Scientist: A phenylalanine sits in a loop near the N-terminus of our target, a methyltransferase, offering an aromatic ring to any partner. What does the site around it want from a 94-residue minibinder?

The target is: MKKFIINNYLEDIRKKIPAYDLMLEIIFNSILKVKTDISQIKNILAIGGQSFEAKNLSKIYNNSKITIVEPSEIMLNIVKNECKDLKNLEYICDKFENYKNNKNFQLCLCLLVLQFVENPRSFLEKIYNSLDKNSLFIISIFSNKQLAYWKEFALSRGAKKEQVEKTFNNQSEIMNVLSPDYTETLLKGIGFLKVEKICEILSVDMWIAEK

The starting binder is: MTKEELMADIEALIAEAQDLLEKKENKDKVHDLIIQAMINQEELADILEKELAEVDEGDEDAKKQLEEDIDRYDDLLDQLEELKENYPLSMFKH

In silico complex, binder last:
Amino acid sequence: MKKFIINNYLEDIRKKIPAYDLMLEIIFNSILKVKTDISQIKNILAIGGQSFEAKNLSKIYNNSKITIVEPSEIMLNIVKNECKDLKNLEYICDKFENYKNNKNFQLCLCLLVLQFVENPRSFLEKIYNSLDKNSLFIISIFSNKQLAYWKEFALSRGAKKEQVEKTFNNQSEIMNVLSPDYTETLLKGIGFLKVEKICEILSVDMWIAEK
Amino acid sequence: MTKEELMADIEALIAEAQDLLEKKENKDKVHDLIIQAMINQEELADILEKELAEVDEGDEDAKKQLEEDIDRYDDLLDQLEELKENYPLSMFKH
């Protein structure tokens, strides 16, 4: 009998994202230690946040409230189950665009989400307006900037040719083509200060910014 | 859910996902259908593993039925794997 485990499936998808684990390691083991004072972080927003993010945020900021906003009930239930012993998580099953925020956040993570958003400008404006003065924002995107290199990387990690070729060909249906340069322009134009690109590794770009 | 209900539900989820993919409609719903079918497939596996551990070695009819159920389980998993291979790598974060 063949065995399937949903977490192995999700892990296999993540292996095809360049530097996925490294991105998270840099955030939790470097950026947050340098850029945040734990005692000043009361409310944290994790847009599209998954179990690893939730567990690490809860461990580091054990006196903070962490709000996870995820539109897929199925994906959110996976996070709830894996994080069931954590007491400082709040779960919102909705698109962030529809979320009725009544808090100001001192930290926001938006990792590999913006490429799914129909209107990235208004989305980023809503994040900006949800942040306190001097708050930290961390954002990463998945794009087609270095497409040929990413395709071979994904194939070497076991992706099928048809799946790889469909990833950006189907973006009008699921995922938008989102330029890293356009994203950086939006961040600065909205009013984020100290916009700093931390890494660009094939199809993955990550910035930090301050309100 | 019973074994039979899980198999029927997985088949319906696969069929709906295939239809949406062919029509190029509601691609985010396709992902949820695939994930739900895979979750249900894992539950079906747990039921069959328990039945396999508990089957009476002398009950040839029960062994034969269990073998047929495992063959159907394997066929449904193959269909799910083929379905996800045709779905783009756009499901990294949701």

Colleague: We can compare replacements in the binder, each round building on the best design so far. All structures and outcomes here are computed predictions, and none is measured.

Scientist: What does M38W/D78Y/P88N do?

Colleague: Computed binding goes down, so the start stays. These replacements add large aromatics to helices 2 and 3 and remove a loop proline. Neither the start nor this variant is placed reliably on the target, so contacts cannot explain the result.

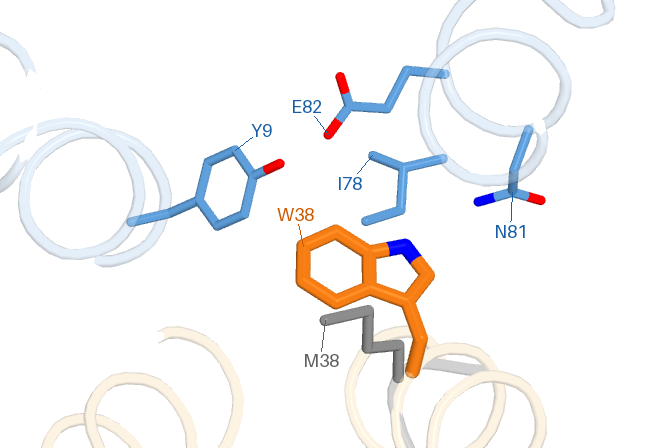
Binder M38W with target Y9, I78, N81 and E82, showing the old side chain in gray, the new in orange and target residues in blue. In every panel, a dashed line is a polar contact in that particular model; the description keeps to bonds found in a majority of the models.

Scientist: And I35V/Y73L/E85R?

Colleague: That is expected to be a weaker binder than the start. Helix 2 loses a methyl group, while helix 3 loses a ring and has one charge reversed. The docking remains uncertain, and the three effects cannot be separated.

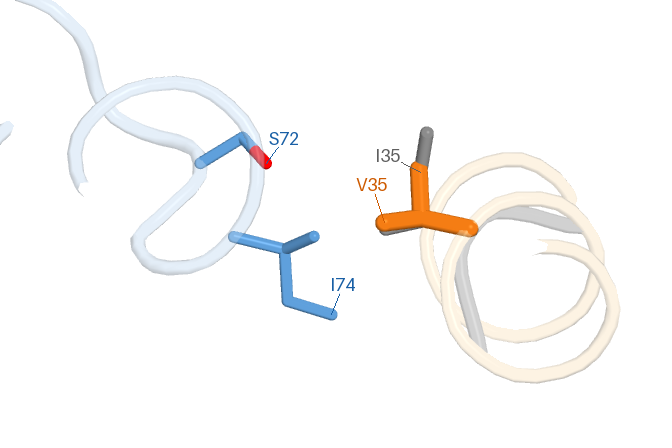
Binder I35V with target S72 and I74.

Scientist: What about L77D alone, in helix 3?

Colleague: Predicted affinity falls. Aspartate is charged and favors helices less than leucine does, which could matter, but there is no dependable interface to check that against.

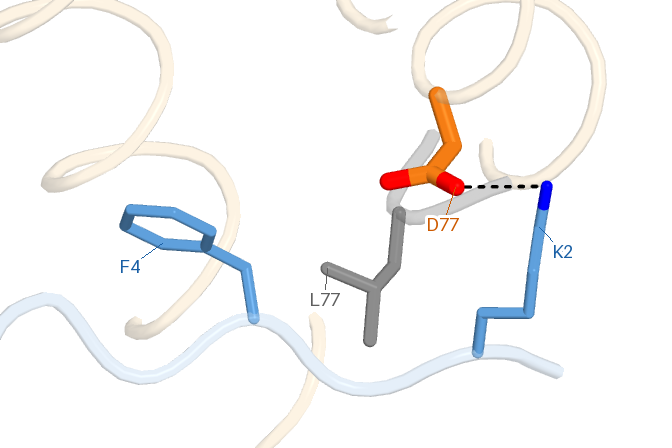
Binder L77D beside target K2 and F4.

Scientist: How does L48A fare in helix 2?

Colleague: The modelled interaction gets weaker. Alanine suits a helix but offers much less hydrophobic surface. Lost packing is plausible, though the binder's position is too uncertain to say where.

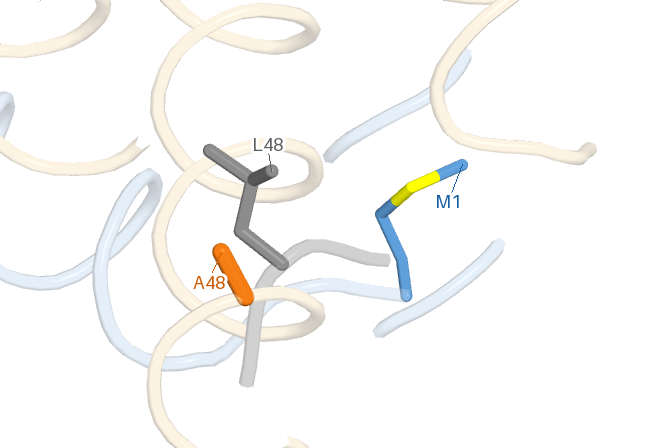
Binder L48A near target M1.

Scientist: What happens with D74G/P88G/S90F?

Colleague: Computed binding drops below that of the start. Glycines enter helix 3 and the C-terminal loop, which also gains an aromatic ring. Extra flexibility might be costly, but no replacement is isolated and no trustworthy contacts emerge.

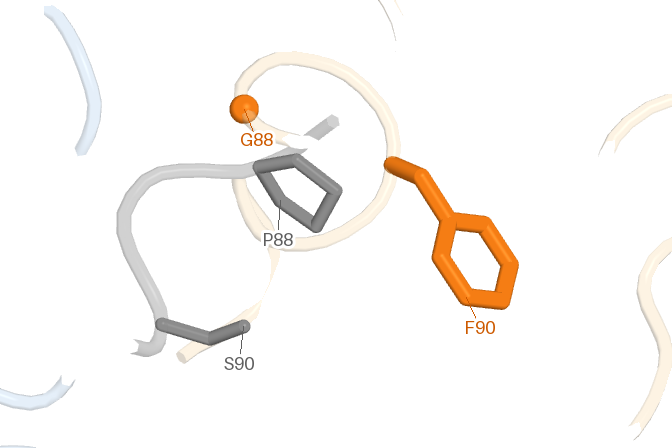
The binder's S90F and P88G, with no target residue near enough to draw.

Scientist: And E42V, in helix 2?

Colleague: It is expected to bind more weakly. A long acidic side chain becomes a short, branched hydrophobic one that is less comfortable in a helix. With the placement unresolved, the cause stays open.

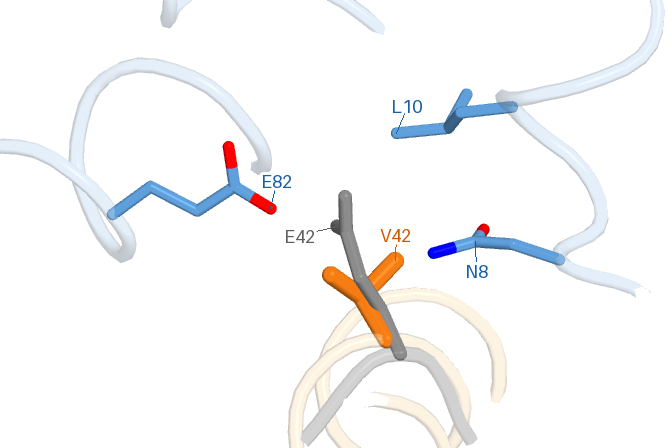
Binder E42V with target N8, L10 and E82.

Scientist: What does L89D do in the loop?

Colleague: Predicted affinity falls, and the start remains the best design so far. Burying aspartate generally costs more than burying leucine, but the models do not establish whether this position is buried.

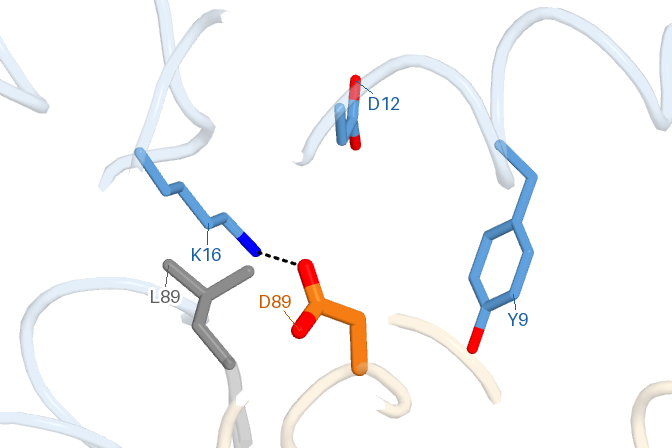
Binder L89D with target Y9, D12 and K16.

Scientist: How about E42Q?

Colleague: Computed binding is about the same, so the start is kept. Glutamine preserves glutamate's length and polarity without its charge. Set beside valine, this suggests that shape or polarity matters more than charge here, although the docking is still unsettled.

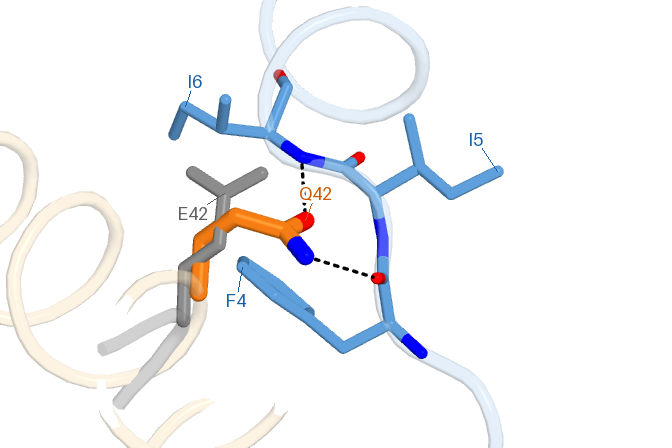
Binder E42Q alongside target F4, I5 and I6.

Scientist: And E85D, in helix 3?

Colleague: Predicted affinity rises, and E85D is carried forward. The binder now takes a well-defined position, with its D85 resting against target K160. The charge is unchanged and the side chain is one carbon shorter, so the shorter acid may fit better beside that lysine.

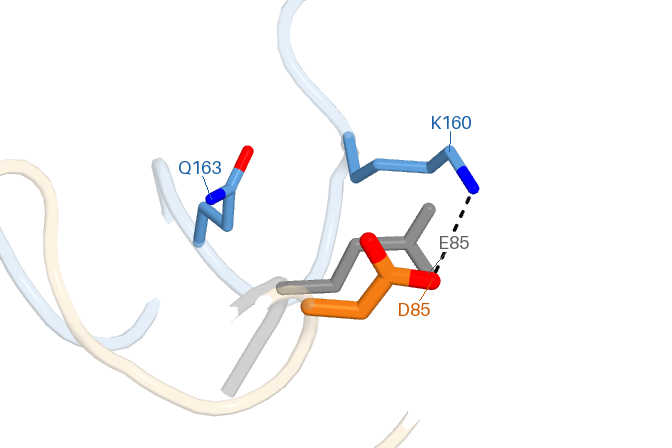
Binder E85D with target K160 and Q163.

Scientist: On that background, what does I70W do?

Colleague: The modelled interaction gets much weaker. Binder I70, in helix 3, lies against target M1, whereas the tryptophan variant has no reliable placement. The bulky double ring probably fits poorly where isoleucine meets the methionine.

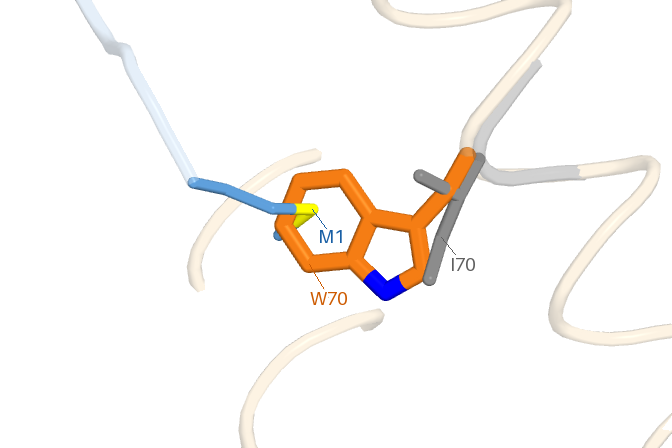
Binder I70W beside target M1.

Scientist: What about P88Y?

Colleague: Computed binding goes down sharply. The binder's loop proline contacts target K166, T167 and I174, and with tyrosine the whole arrangement becomes uncertain. Proline restricts the backbone, so it may hold the loop in a useful shape, or tyrosine may simply be too large.

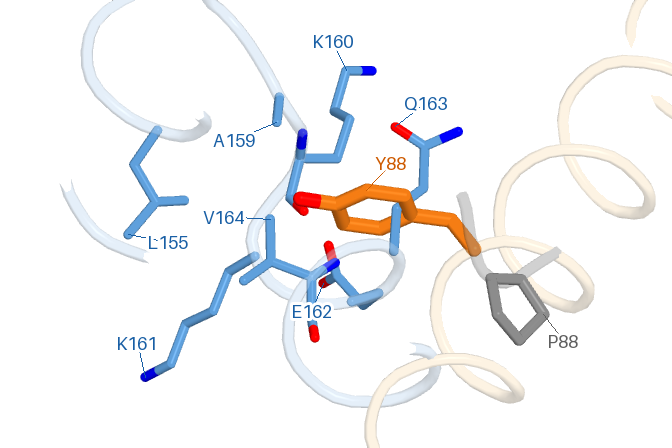
Binder P88Y with target L155 and the stretch from A159 to V164.

Scientist: And H94Y, at the binder's C-terminus?

Colleague: This is expected to be a far weaker binder. Histidine sits against target P71, V113 and F116, while tyrosine leaves the complex poorly defined. Both are aromatic, so histidine's smaller size or its ring nitrogens may be what counts.

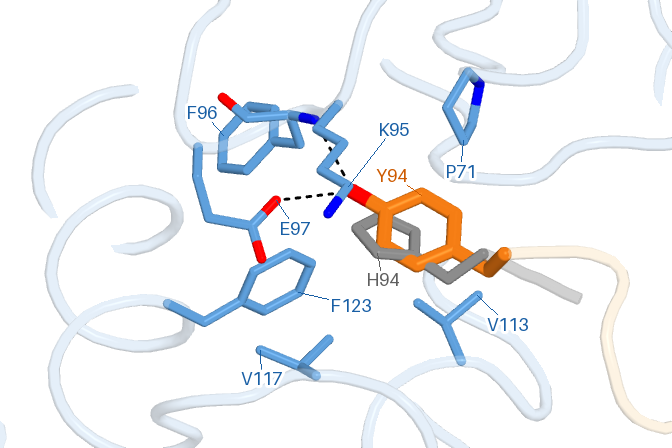
Binder H94Y with target residues including P71, F96, V113 and V117.

Scientist: How does M38H compare?

Colleague: Predicted affinity falls, leaving the E85D variant as the best design so far. From helix 2, binder M38 reaches target F4, I6 and Y9, and with histidine the docking is no longer dependable. That hydrophobic patch plausibly prefers a flexible, nonpolar chain to a polar ring.

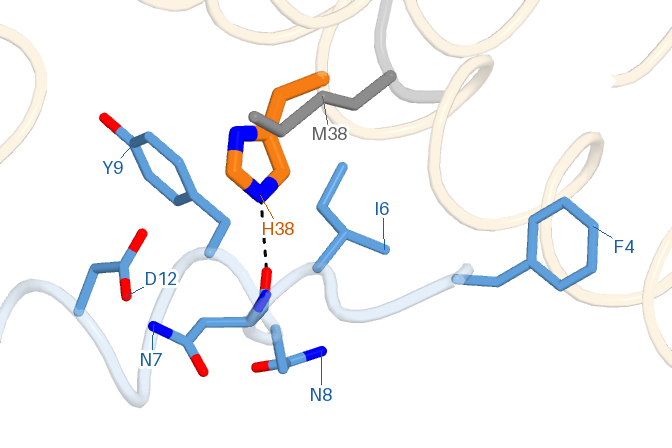
Binder M38H with target residues including F4, I6 and Y9.

Scientist: What comes of Y73N/K84N/S90A?

Colleague: The modelled interaction gets much stronger, and all three are carried forward. In helix 3, binder Y73 lies against target M1 and hydrogen bonds to the backbone of K2, whereas N73 only grazes K2. Binder K84 contacts target F4 and Y9. Its replacement, N84, gives up F4 but adds a hydrogen bond to Y9, keeping both the Y9 packing and a backbone hydrogen bond to target Q163. In the loop, S90 brushes target I13, F116 and I174, and A90 brushes only I13.

Helix 2 changes its contacts too. Binder Q41 gains a hydrogen bond to the target's K2 backbone, and E42 settles against target K3 and F4. Meanwhile binder I35 and M38 lose target I6, and M38 also loses Y9. A short amide pairing with that tyrosine is an attractive explanation, but the gain belongs to the set.

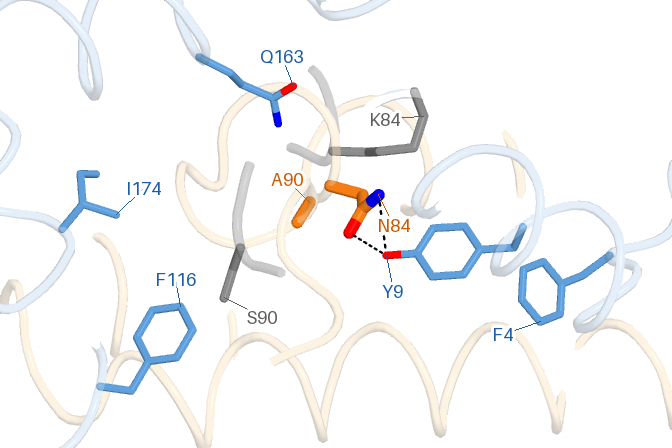
Binder K84N and S90A with target F4, Y9, F116, Q163 and I174.

Scientist: What does L77Y do?

Colleague: Computed binding goes up, making this the best design so far. Both side chains lie along target K2, K3 and F4. Elsewhere, binder I35 and M38 regain target I6, M38 regains Y9, and binder D74 loses target M1. Tyrosine's broad ring may cover the lysine stems and phenylalanine better, which would also fit the decline with small, charged aspartate.

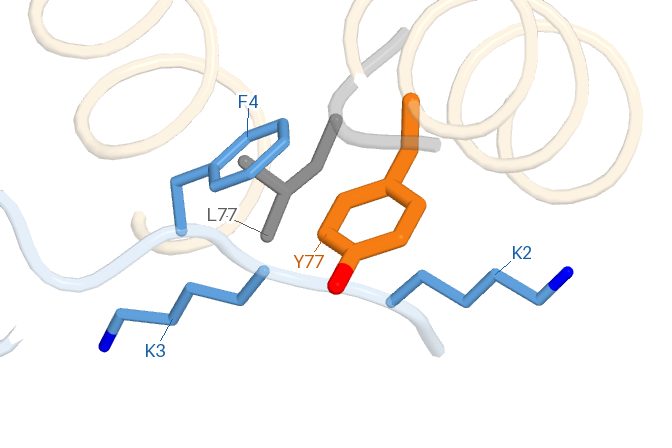
Binder L77Y alongside target K2, K3 and F4.

Scientist: And Y87N, in the loop?

Colleague: It is expected to be a stronger binder, and the replacement is kept. Binder Y87 makes a backbone hydrogen bond to target Q163, which N87 scarcely reaches, so the local contact does not explain the gain. Nearby, binder L89 trades target K16 for F116, binder M91 gains target A159 and Q163, and binder P88 leaves target K166 and I174. The smaller residue may let the loop seat its hydrophobic side chains better.

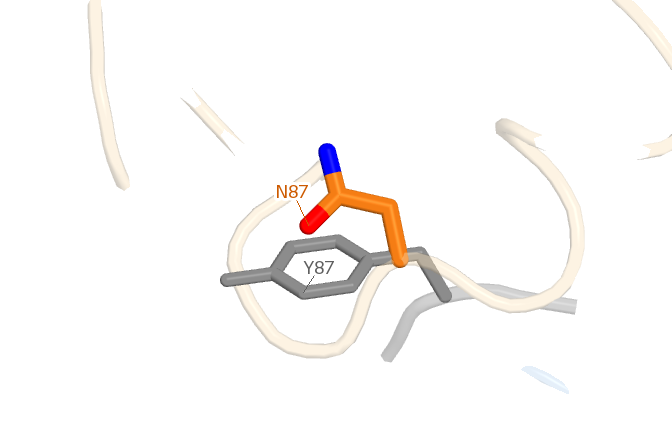
The binder's Y87N, with no target residue close enough to draw.

Scientist: What about E49D, in helix 2?

Colleague: Predicted affinity is essentially unchanged, so E49 stays. Both acids touch target M1, but the shorter one loses the salt bridge to target K3. That ion pair apparently adds little, as is common where water competes for the charges.

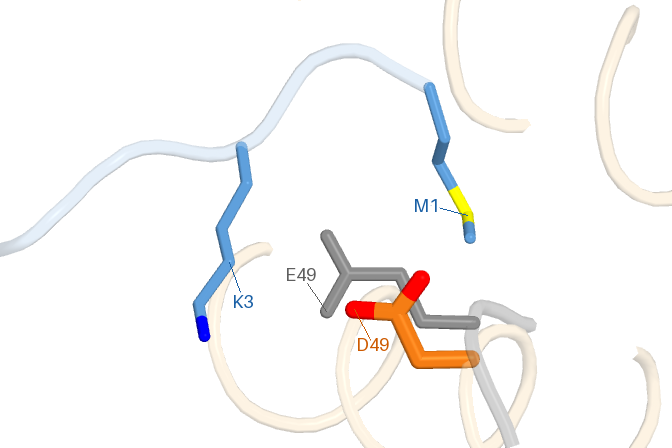
Binder E49D with target M1 and K3.

Scientist: How does E42D/Y77L/H94E fare?

Colleague: The modelled interaction gets far weaker, and none is kept. Binder E42 lies along target K3, F4 and I5 and hydrogen bonds to the I6 backbone, while D42 makes only a salt bridge to K3. Leucine at binder position 77 loses target F4. Binder H94, by now nestled against target I13, R14 and Y20 with hydrogen bonds to the latter two, becomes a glutamate with no lasting contact. Binder I35, M38 and I39 also lose target I6. Earlier rounds suggest that positions 77 and 94 could both contribute, but the loss cannot be apportioned.

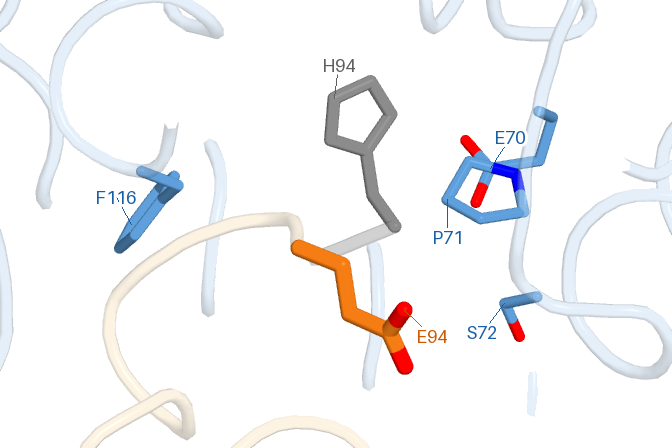
Binder H94E with target E70, P71, S72 and F116.

Scientist: Which design comes out best overall?

Colleague: The one carrying Y73N/L77Y/K84N/E85D/Y87N/S90A. It is expected to be a much stronger binder than the start, and its interface is predicted with confidence.

Its sequence is: MTKEELMADIEALIAEAQDLLEKKENKDKVHDLIIQAMINQEELADILEKELAEVDEGDEDAKKQLEEDIDRNDDLYDQLEELNDNNPLAMFKH

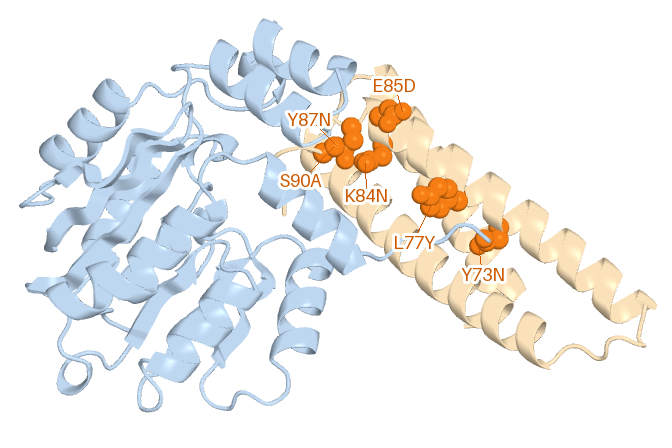
The whole complex, with the target pale blue, the binder pale orange and side chains that differ from the start as orange spheres.

Scientist: So what does this target want from a binder?

Colleague: The predictions favor two helices that cover the target's N-terminal segment with hydrophobic side chains and hydrogen bond to its backbone. On the binder, that means isoleucine at 70 and leucine at 48 against target M1, tyrosine at 77 along target K2 to F4, and flexible methionine at 38 against target F4, I6 and Y9. Polar binder residues Q41, E42, N73 and D74 supply the bonds to the backbone, though their individual worth is mostly untested.

Further along, the models favor a short acid at 85, forming a salt bridge with target K160, and, as part of a combined change, an amide at 84 bonding to target Y9. In the binder's tail they favor asparagine at 87, proline at 88 and histidine at 94, the last beside target R14 and Y20. Binder M91 and F92 fill a hydrophobic area around target W150, although neither is varied.

The predictions argue against a bulky ring at 70, tyrosine at 88 or 94, and a polar ring at 38. With less structural support, they also disfavor aspartate at 77 or 89, alanine at 48 and valine at 42.